The binder covered a face of β-strands, with the adjoining C-terminal tail, on elongation factor 1-beta from a Thermoprotei archaeon.

Target sequence: MSGGRVLVVVKVYPESPEVSIEDLIERIKSVLPQNISLEKSEIEEIGFGIKILRAYIVMPEEYEGGTSDIENKLLSTEGVSQIEIEYVTRLPS

Starting antibody Fv: VH: EVQLVESGGGVVQPGRSLRLSCAASGFTDNILGMHWVRQAPGRGLEWVAVIYLFDDDTHYVDSVKGRFTISRDNSKNTLYLQMNSLRAEDTAVYFCASDPNLIGDYREYWGQGTLVTVSS VL: DIQMTQSPSSLSASVGDRVTITCRASQSVKSEVNWYQQKPGKAPNLLIFAASNLQSGVPSRFSGSGSGTEFTLTISSLQPEDFAAYYCLQYYSYRYTFGQGTRLEIK

In silico complex, binder last:
């Protein structure tokens, strides 16, 4: 594919502290379409031992449905209570 | 506050190697990539290389491909430029720079540069 | 590679003058252009990002405009501290390229 790419950085909030971030990562990989990839995962501690996942997702610039489709897929993932898009940026081509 | 400090410059003969380092302190998350940019004495800026921090993808200006390697060590917050087979035209001040932080005040950080002189 | 042709290469102007520097890309780079100021012996400093956005802390006399292939940096009322070199940069391609630079001298 010769089109541009977009990086979407998303915070993923687990339903409870007992939800394994490692499990969320695997579930997210399984719900993402074939042409969209989870390139990097970071664990952010936001106080009181609460952990969230920061996910770096790369998708085609012309992806049908845009970031809304990715949001819906992430929100429907088991163990996810909320997501927050931190930023969206076009990667050089 | 983020600071970038380059080191490793010096005078070397053509054909030799140098490794430049760029130490980051006060580093923040969400930086897309790190770059090397050079400036020959009395000349303009030339972009040399980038490494993207989320996937370690690298790109180079054509004149240095095959001779220079950009890399990083996250455990030390350090960016490197390995420069092999140096030529006179590689003589320049080498700056490291970060892409703007994508969260916060969109600040781009630059080091003050390290001089590399390639001469007989 | 995408060439960035910057003009003029040098310019002399008086305090208070309006100064315009242009940069032309050899193909569309959309709005993915930065402008930098560099004073002698110092690292470049970001003035304008994404063609028209003023970086925090940069005086409001600086502005940028353009998209596609033609971009301008404007200093609305030149000050003595604006003596410097100015560069455009395209980051649309992963092989980034700077313009050749404009040396601005204050009369």

Residues were numbered sequentially along each chain. At the start, VH Phe54 lay against target Leu7, Glu39, Lys40, Tyr56 and Leu91, while CDR-H3 covered target Glu86 and Tyr87. VL followed the target from Arg90 to Ser93, and VL Lys30 and Glu32 formed salt bridges with target Glu61 and Arg90, respectively. All structures and binding changes were computed, not measured in the laboratory. Each variant was compared with its parent, the best design up to that point.

VL S93G+Y94F, in CDR-L3, ranked lower than the starting design. VL Ser93 had grazed target Pro92 and Ser93, and VL Tyr94 had rested on the latter. The variant could not be placed reliably, so its contacts were unknown. A looser backbone at the glycine or the loss of the tyrosine hydroxyl may have been responsible.

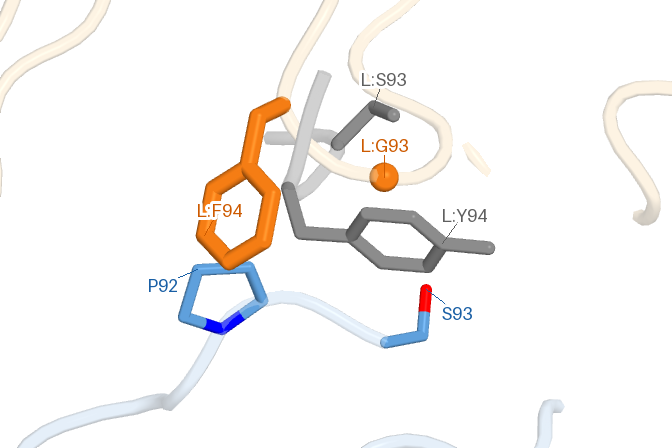
VL S93G+Y94F beside target Pro92 and Ser93, with old side chains in gray, new ones in orange and target residues in blue. Here and below, any dashes link polar atoms that lie close in one sampled model; the discussion ignores those that don't recur across predictions.

With VH L32Y, in CDR-H1, computed binding went down. The leucine had made a hydrophobic contact with target Leu91, and no dependable arrangement emerged for the tyrosine. A larger, rigid ring may have been difficult to accommodate there.

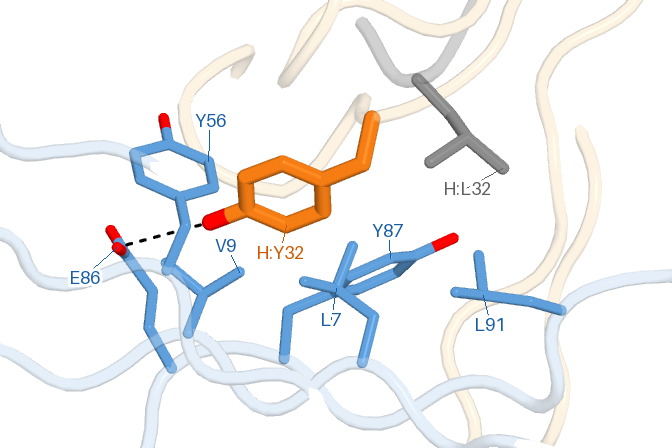
VH L32Y among target Leu7, Val9, Tyr56, Tyr87 and Leu91.

VH G33A+I103R ranked higher and became the parent. Position 33, in CDR-H1, had no consistent target contact before or after. In CDR-H3, the arginine lay against target Glu86 and Tyr87 as the isoleucine had, and elsewhere VH Tyr52 gained contact with target Leu91. Arginine plausibly suited this patch by keeping an aliphatic stem for packing while bringing positive charge near a glutamate, although neither edit was tested alone.

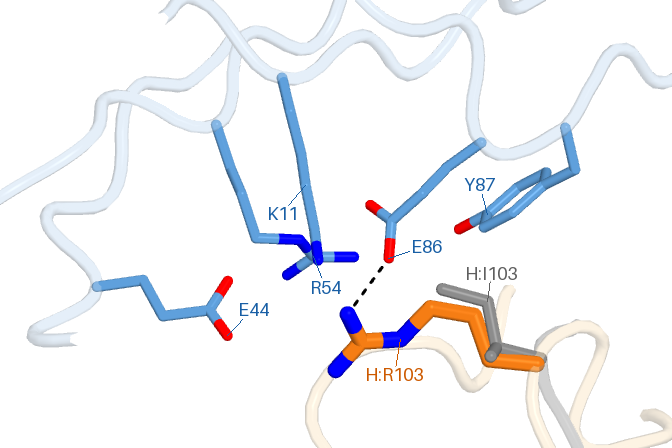
VH I103R near target Arg54, Glu86 and Tyr87.

VL Y92H left computed binding essentially unchanged and was not retained. This CDR-L3 position kept its main-chain hydrogen bond with target Ser93, but the smaller ring no longer leaned on target Arg90. The backbone bond, which needs no particular side chain, may have mattered more than the packing.

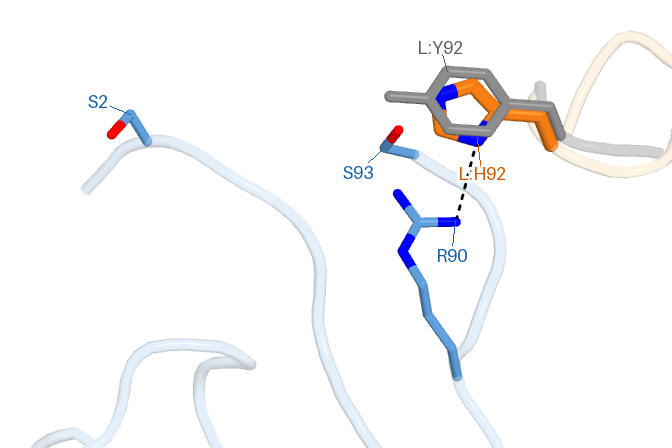
VL Y92H with target Ser2, Arg90 and Ser93.

Computed binding fell with VH N30Y, in CDR-H1. The asparagine had rested on target Tyr87, whereas the tyrosine reached target Val9, Arg54 and Tyr56 and formed a hydrogen bond with Glu86. VL Tyr92 also gained a backbone hydrogen bond to target Arg90, and VH Arg72 was no longer close to the like charge of target Lys40. These seemingly favorable changes did not explain the decline.

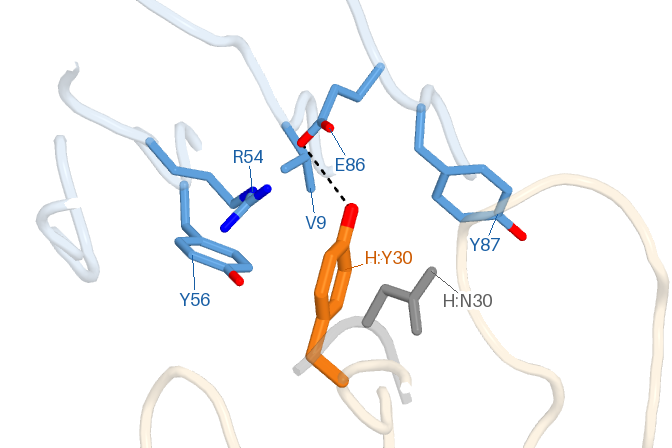
VH N30Y among target Val9, Arg54, Tyr56, Glu86 and Tyr87.

VH F54I+L102A ranked far below the parent. VH Phe54, in CDR-H2, had occupied a largely hydrophobic patch formed by target Leu7, Glu39, Tyr56, Val58 and Leu91, and VH Leu102, in CDR-H3, had covered target Tyr87 and Thr89. No reliable complex was predicted. Both edits removed nonpolar surface, and isoleucine may have been a poor substitute for a broad, flat ring.

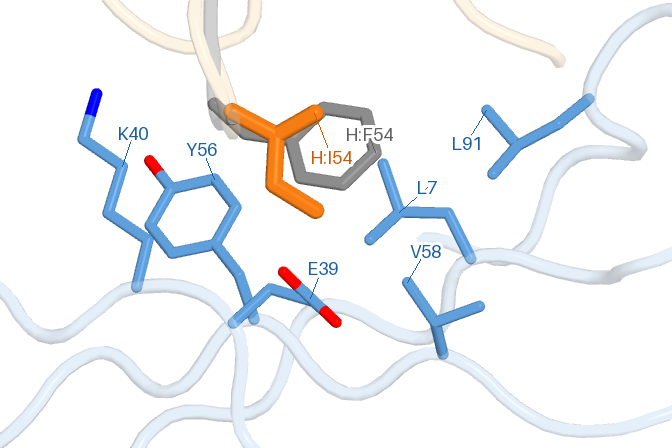
VH F54I with target Leu7, Glu39, Tyr56, Val58 and Leu91.

For VH Y52D + VL K30L, computed binding dropped sharply. VH Tyr52, in CDR-H2, had lain over target Leu91 and Pro92, while VL Lys30, in CDR-L1, had paired with target Glu61. The variant's placement was uncertain. Putting a carboxylate beside nonpolar residues and removing a salt bridge could each have been costly.

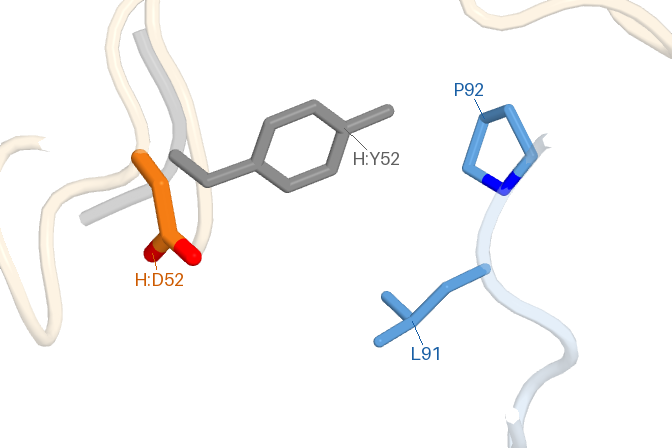
VH Y52D, overlaid on the parent's pose, beside target Leu91 and Pro92.

VH L102G ranked about level with the parent, which was kept. The leucine's contacts with target Tyr87 and Thr89 disappeared, and glycine made no lasting ones in their place. That packing apparently contributed little net benefit, which cast suspicion on F54I in the earlier pair, although alanine was never tested alone.

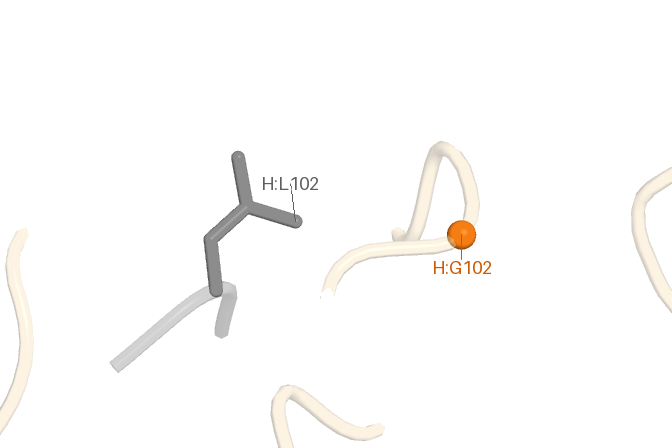
VH L102G, with the parent binder overlaid on the variant's pose.

VH D29P+L32F + VL Q55A+Y92H ranked much lower. In the parent, VH Asp29 had brushed target Arg54, VH Leu32 had met target Thr89, and VL Gln55, in CDR-L2, had made no regular contact. New contacts could not be assigned. Since VL Y92H alone had been neutral, the CDR-H1 edits were plausible causes: proline restricts the backbone, and phenylalanine introduced a ring where tyrosine had already fared poorly.

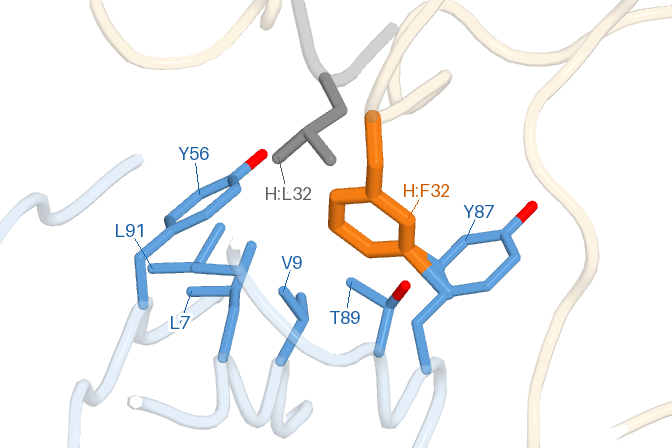
VH L32F among target Leu7, Val9, Tyr56, Tyr87, Thr89 and Leu91.

Computed binding went down steeply with VH F54K+R103K + VL K30R+Y92F, and the prediction gave no trustworthy binding mode. Three edits were conservative, preserving positive charge at the positions facing target Glu86 and Glu61 and a ring at the one facing Arg90. VH F54K instead put a charged chain where a ring had met target Leu7, Val58 and Leu91, making it the likeliest cause, though not an isolated one.

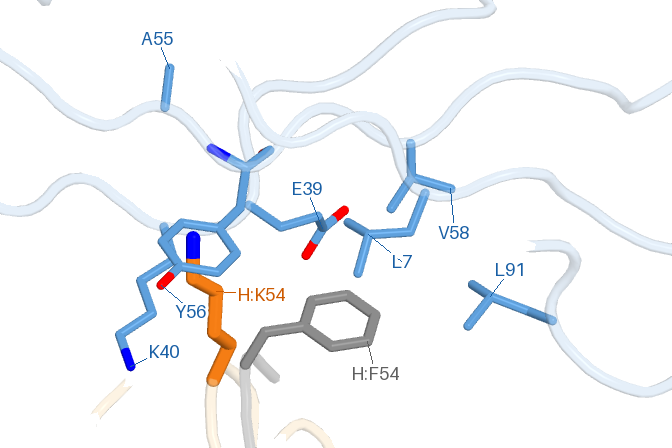
VH F54K, overlaid on the parent's pose, with target Leu7, Glu39, Tyr56, Val58 and Leu91.

VH D55Y+D57R + VL E32Y+Y94N fell far down the ranking, without a well-defined complex. In CDR-H2, VH Asp55 had sat near the like charge of target Glu39, and VH Asp57 had lacked a steady partner. The VL residues had more to lose: Glu32 had formed the salt bridge with target Arg90, and Tyr94 had hydrogen-bonded to target Arg5 while covering Pro92 and Ser93. Disturbing these may have outweighed any relief of repulsion.

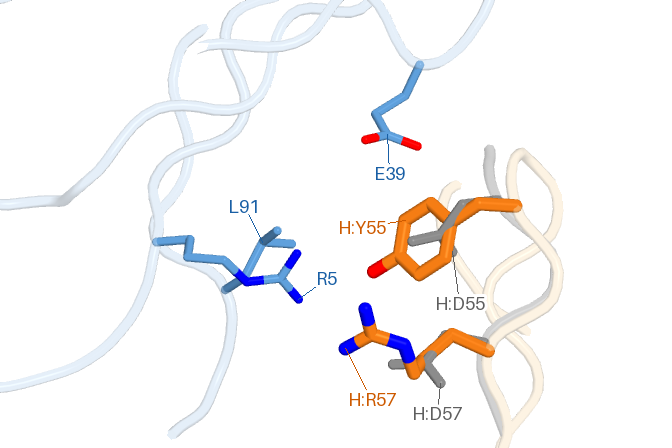
VH D55Y+D57R, overlaid on the parent's pose, near target Arg5, Glu39 and Leu91.

With VH D29N+F54L+L102V + VL Y94F, computed binding was greatly reduced, and the new contacts were unresolved. VH Asp29 had been peripheral and VH Leu102 had seemed dispensable, which pointed toward the other edits. Leucine kept VH position 54 hydrophobic but lacked the ring, and phenylalanine at VL position 94 lacked the hydroxyl that had probably engaged target Arg5.

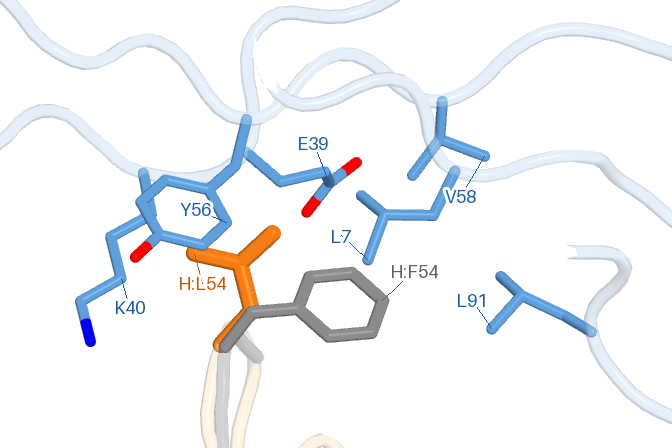
VH F54L, overlaid on the parent's pose, among target Leu7, Glu39, Tyr56, Val58 and Leu91.

With VH D55N+E108D + VL K30R+Y91F, computed binding went up, and all four edits were carried forward. VH Asn55 formed a hydrogen bond with target Glu39, where aspartate had set one acid beside another. VL Arg30 preserved the salt bridge with target Glu61 and remained near the positive charge of target Arg90. VH position 108 still had no stable contact, and VL position 91 still only skimmed target Pro92. Elsewhere, VL Tyr92 gained a backbone hydrogen bond to target Arg90, and VL Tyr96 lost its packing against target Pro92. Replacing repulsion with a hydrogen bond was the most evident explanation, but its share could not be separated.

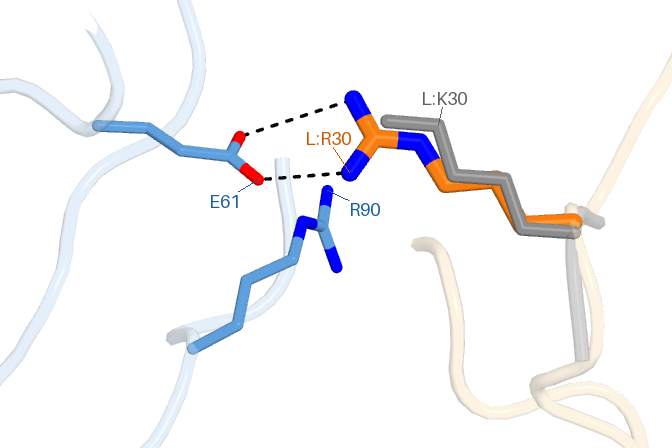
VL K30R beside target Glu61 and Arg90.

VH L102T ranked above its parent and replaced it. The leucine had pressed against target Tyr87, which threonine only just reached, while neighboring VH Asn101 gained a hydrogen bond to target Thr89. Because glycine had been neutral in an earlier parent, removing bulk was probably not sufficient. The small, polar, β-branched threonine may have helped the loop present Asn101 to the strand.

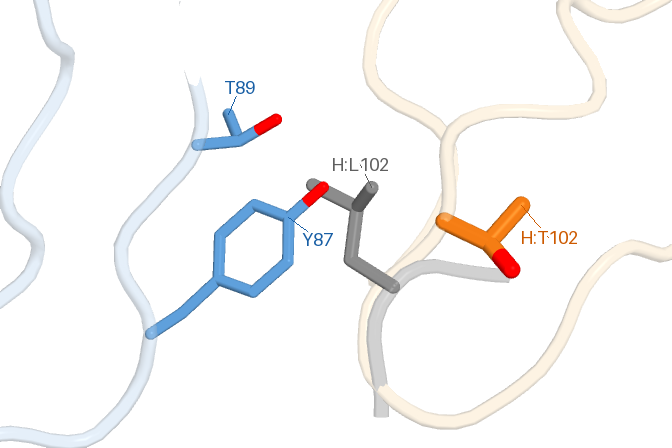
VH L102T beside target Tyr87 and Thr89.

VL Y92H+Y96L produced a large fall in computed binding and no dependable placement. VL Tyr92 had lain along target Arg90 and bonded through its backbone to target Ser93, whereas VL Tyr96 had only glanced against target Pro92. Given the earlier tolerance of Y92H, the cause was probably Y96L or the combination. So faint a contact did not account for the loss, though the ring may have supported CDR-L3 or the pairing of VH and VL.

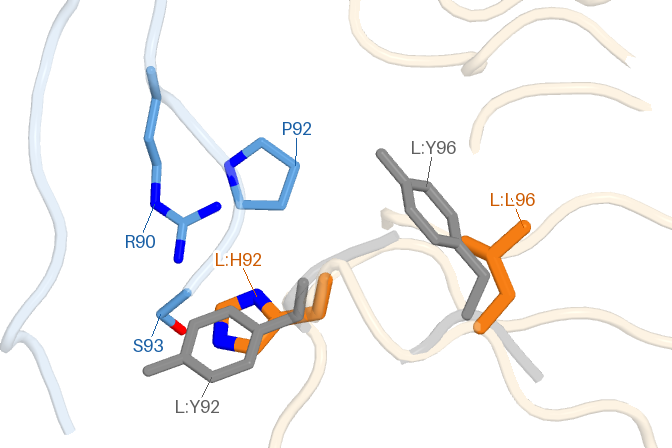
VL Y92H+Y96L near target Arg90, Pro92 and Ser93.

The best design overall carried VH G33A+D55N+L102T+I103R+E108D and VL K30R+Y91F. It ranked far higher than the start, and its interface was predicted with moderate confidence.

Final design: VH: EVQLVESGGGVVQPGRSLRLSCAASGFTDNILAMHWVRQAPGRGLEWVAVIYLFNDDTHYVDSVKGRFTISRDNSKNTLYLQMNSLRAEDTAVYFCASDPNTRGDYRDYWGQGTLVTVSS VL: DIQMTQSPSSLSASVGDRVTITCRASQSVRSEVNWYQQKPGKAPNLLIFAASNLQSGVPSRFSGSGSGTEFTLTISSLQPEDFAAYYCLQFYSYRYTFGQGTRLEIK

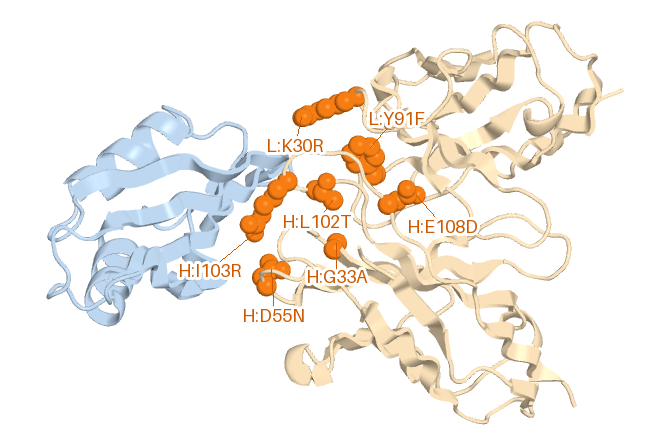
The final complex, with the target in pale blue, the binder in pale orange and side chains that differ from the start as orange spheres.

Taken together, the predictions favored an aromatic anchor with complementary polar groups around it. VH Phe54 covered the patch around target Leu7, Tyr56, Val58 and Leu91, and every variant replacing it ranked far lower, though always with other edits present. Beside it, neutral VH Asn55 suited target Glu39, and VH Tyr52 covered target Pro92. In CDR-H3, the favored arrangement had a small polar Thr102 between Asn101, hydrogen-bonded to target Tyr87 and Thr89, and Arg103, which in the final model formed a salt bridge with target Glu86 and a hydrogen bond with target Tyr56 despite nearby target Arg54.

In VL, the favored designs kept a positive residue at position 30 for target Glu61, an acid at 32 for target Arg90, and tyrosines at 92, 94 and 96, the first two ultimately bonding backbone to backbone with target Ser93. Histidine was tolerated at VL position 92 as a lone edit. The predictions argued against tyrosine at VH positions 30 and 32 and, less directly, against charge at VH positions 52 and 54, removal of the VL salt bridges, and replacement of VL Tyr94 or Tyr96.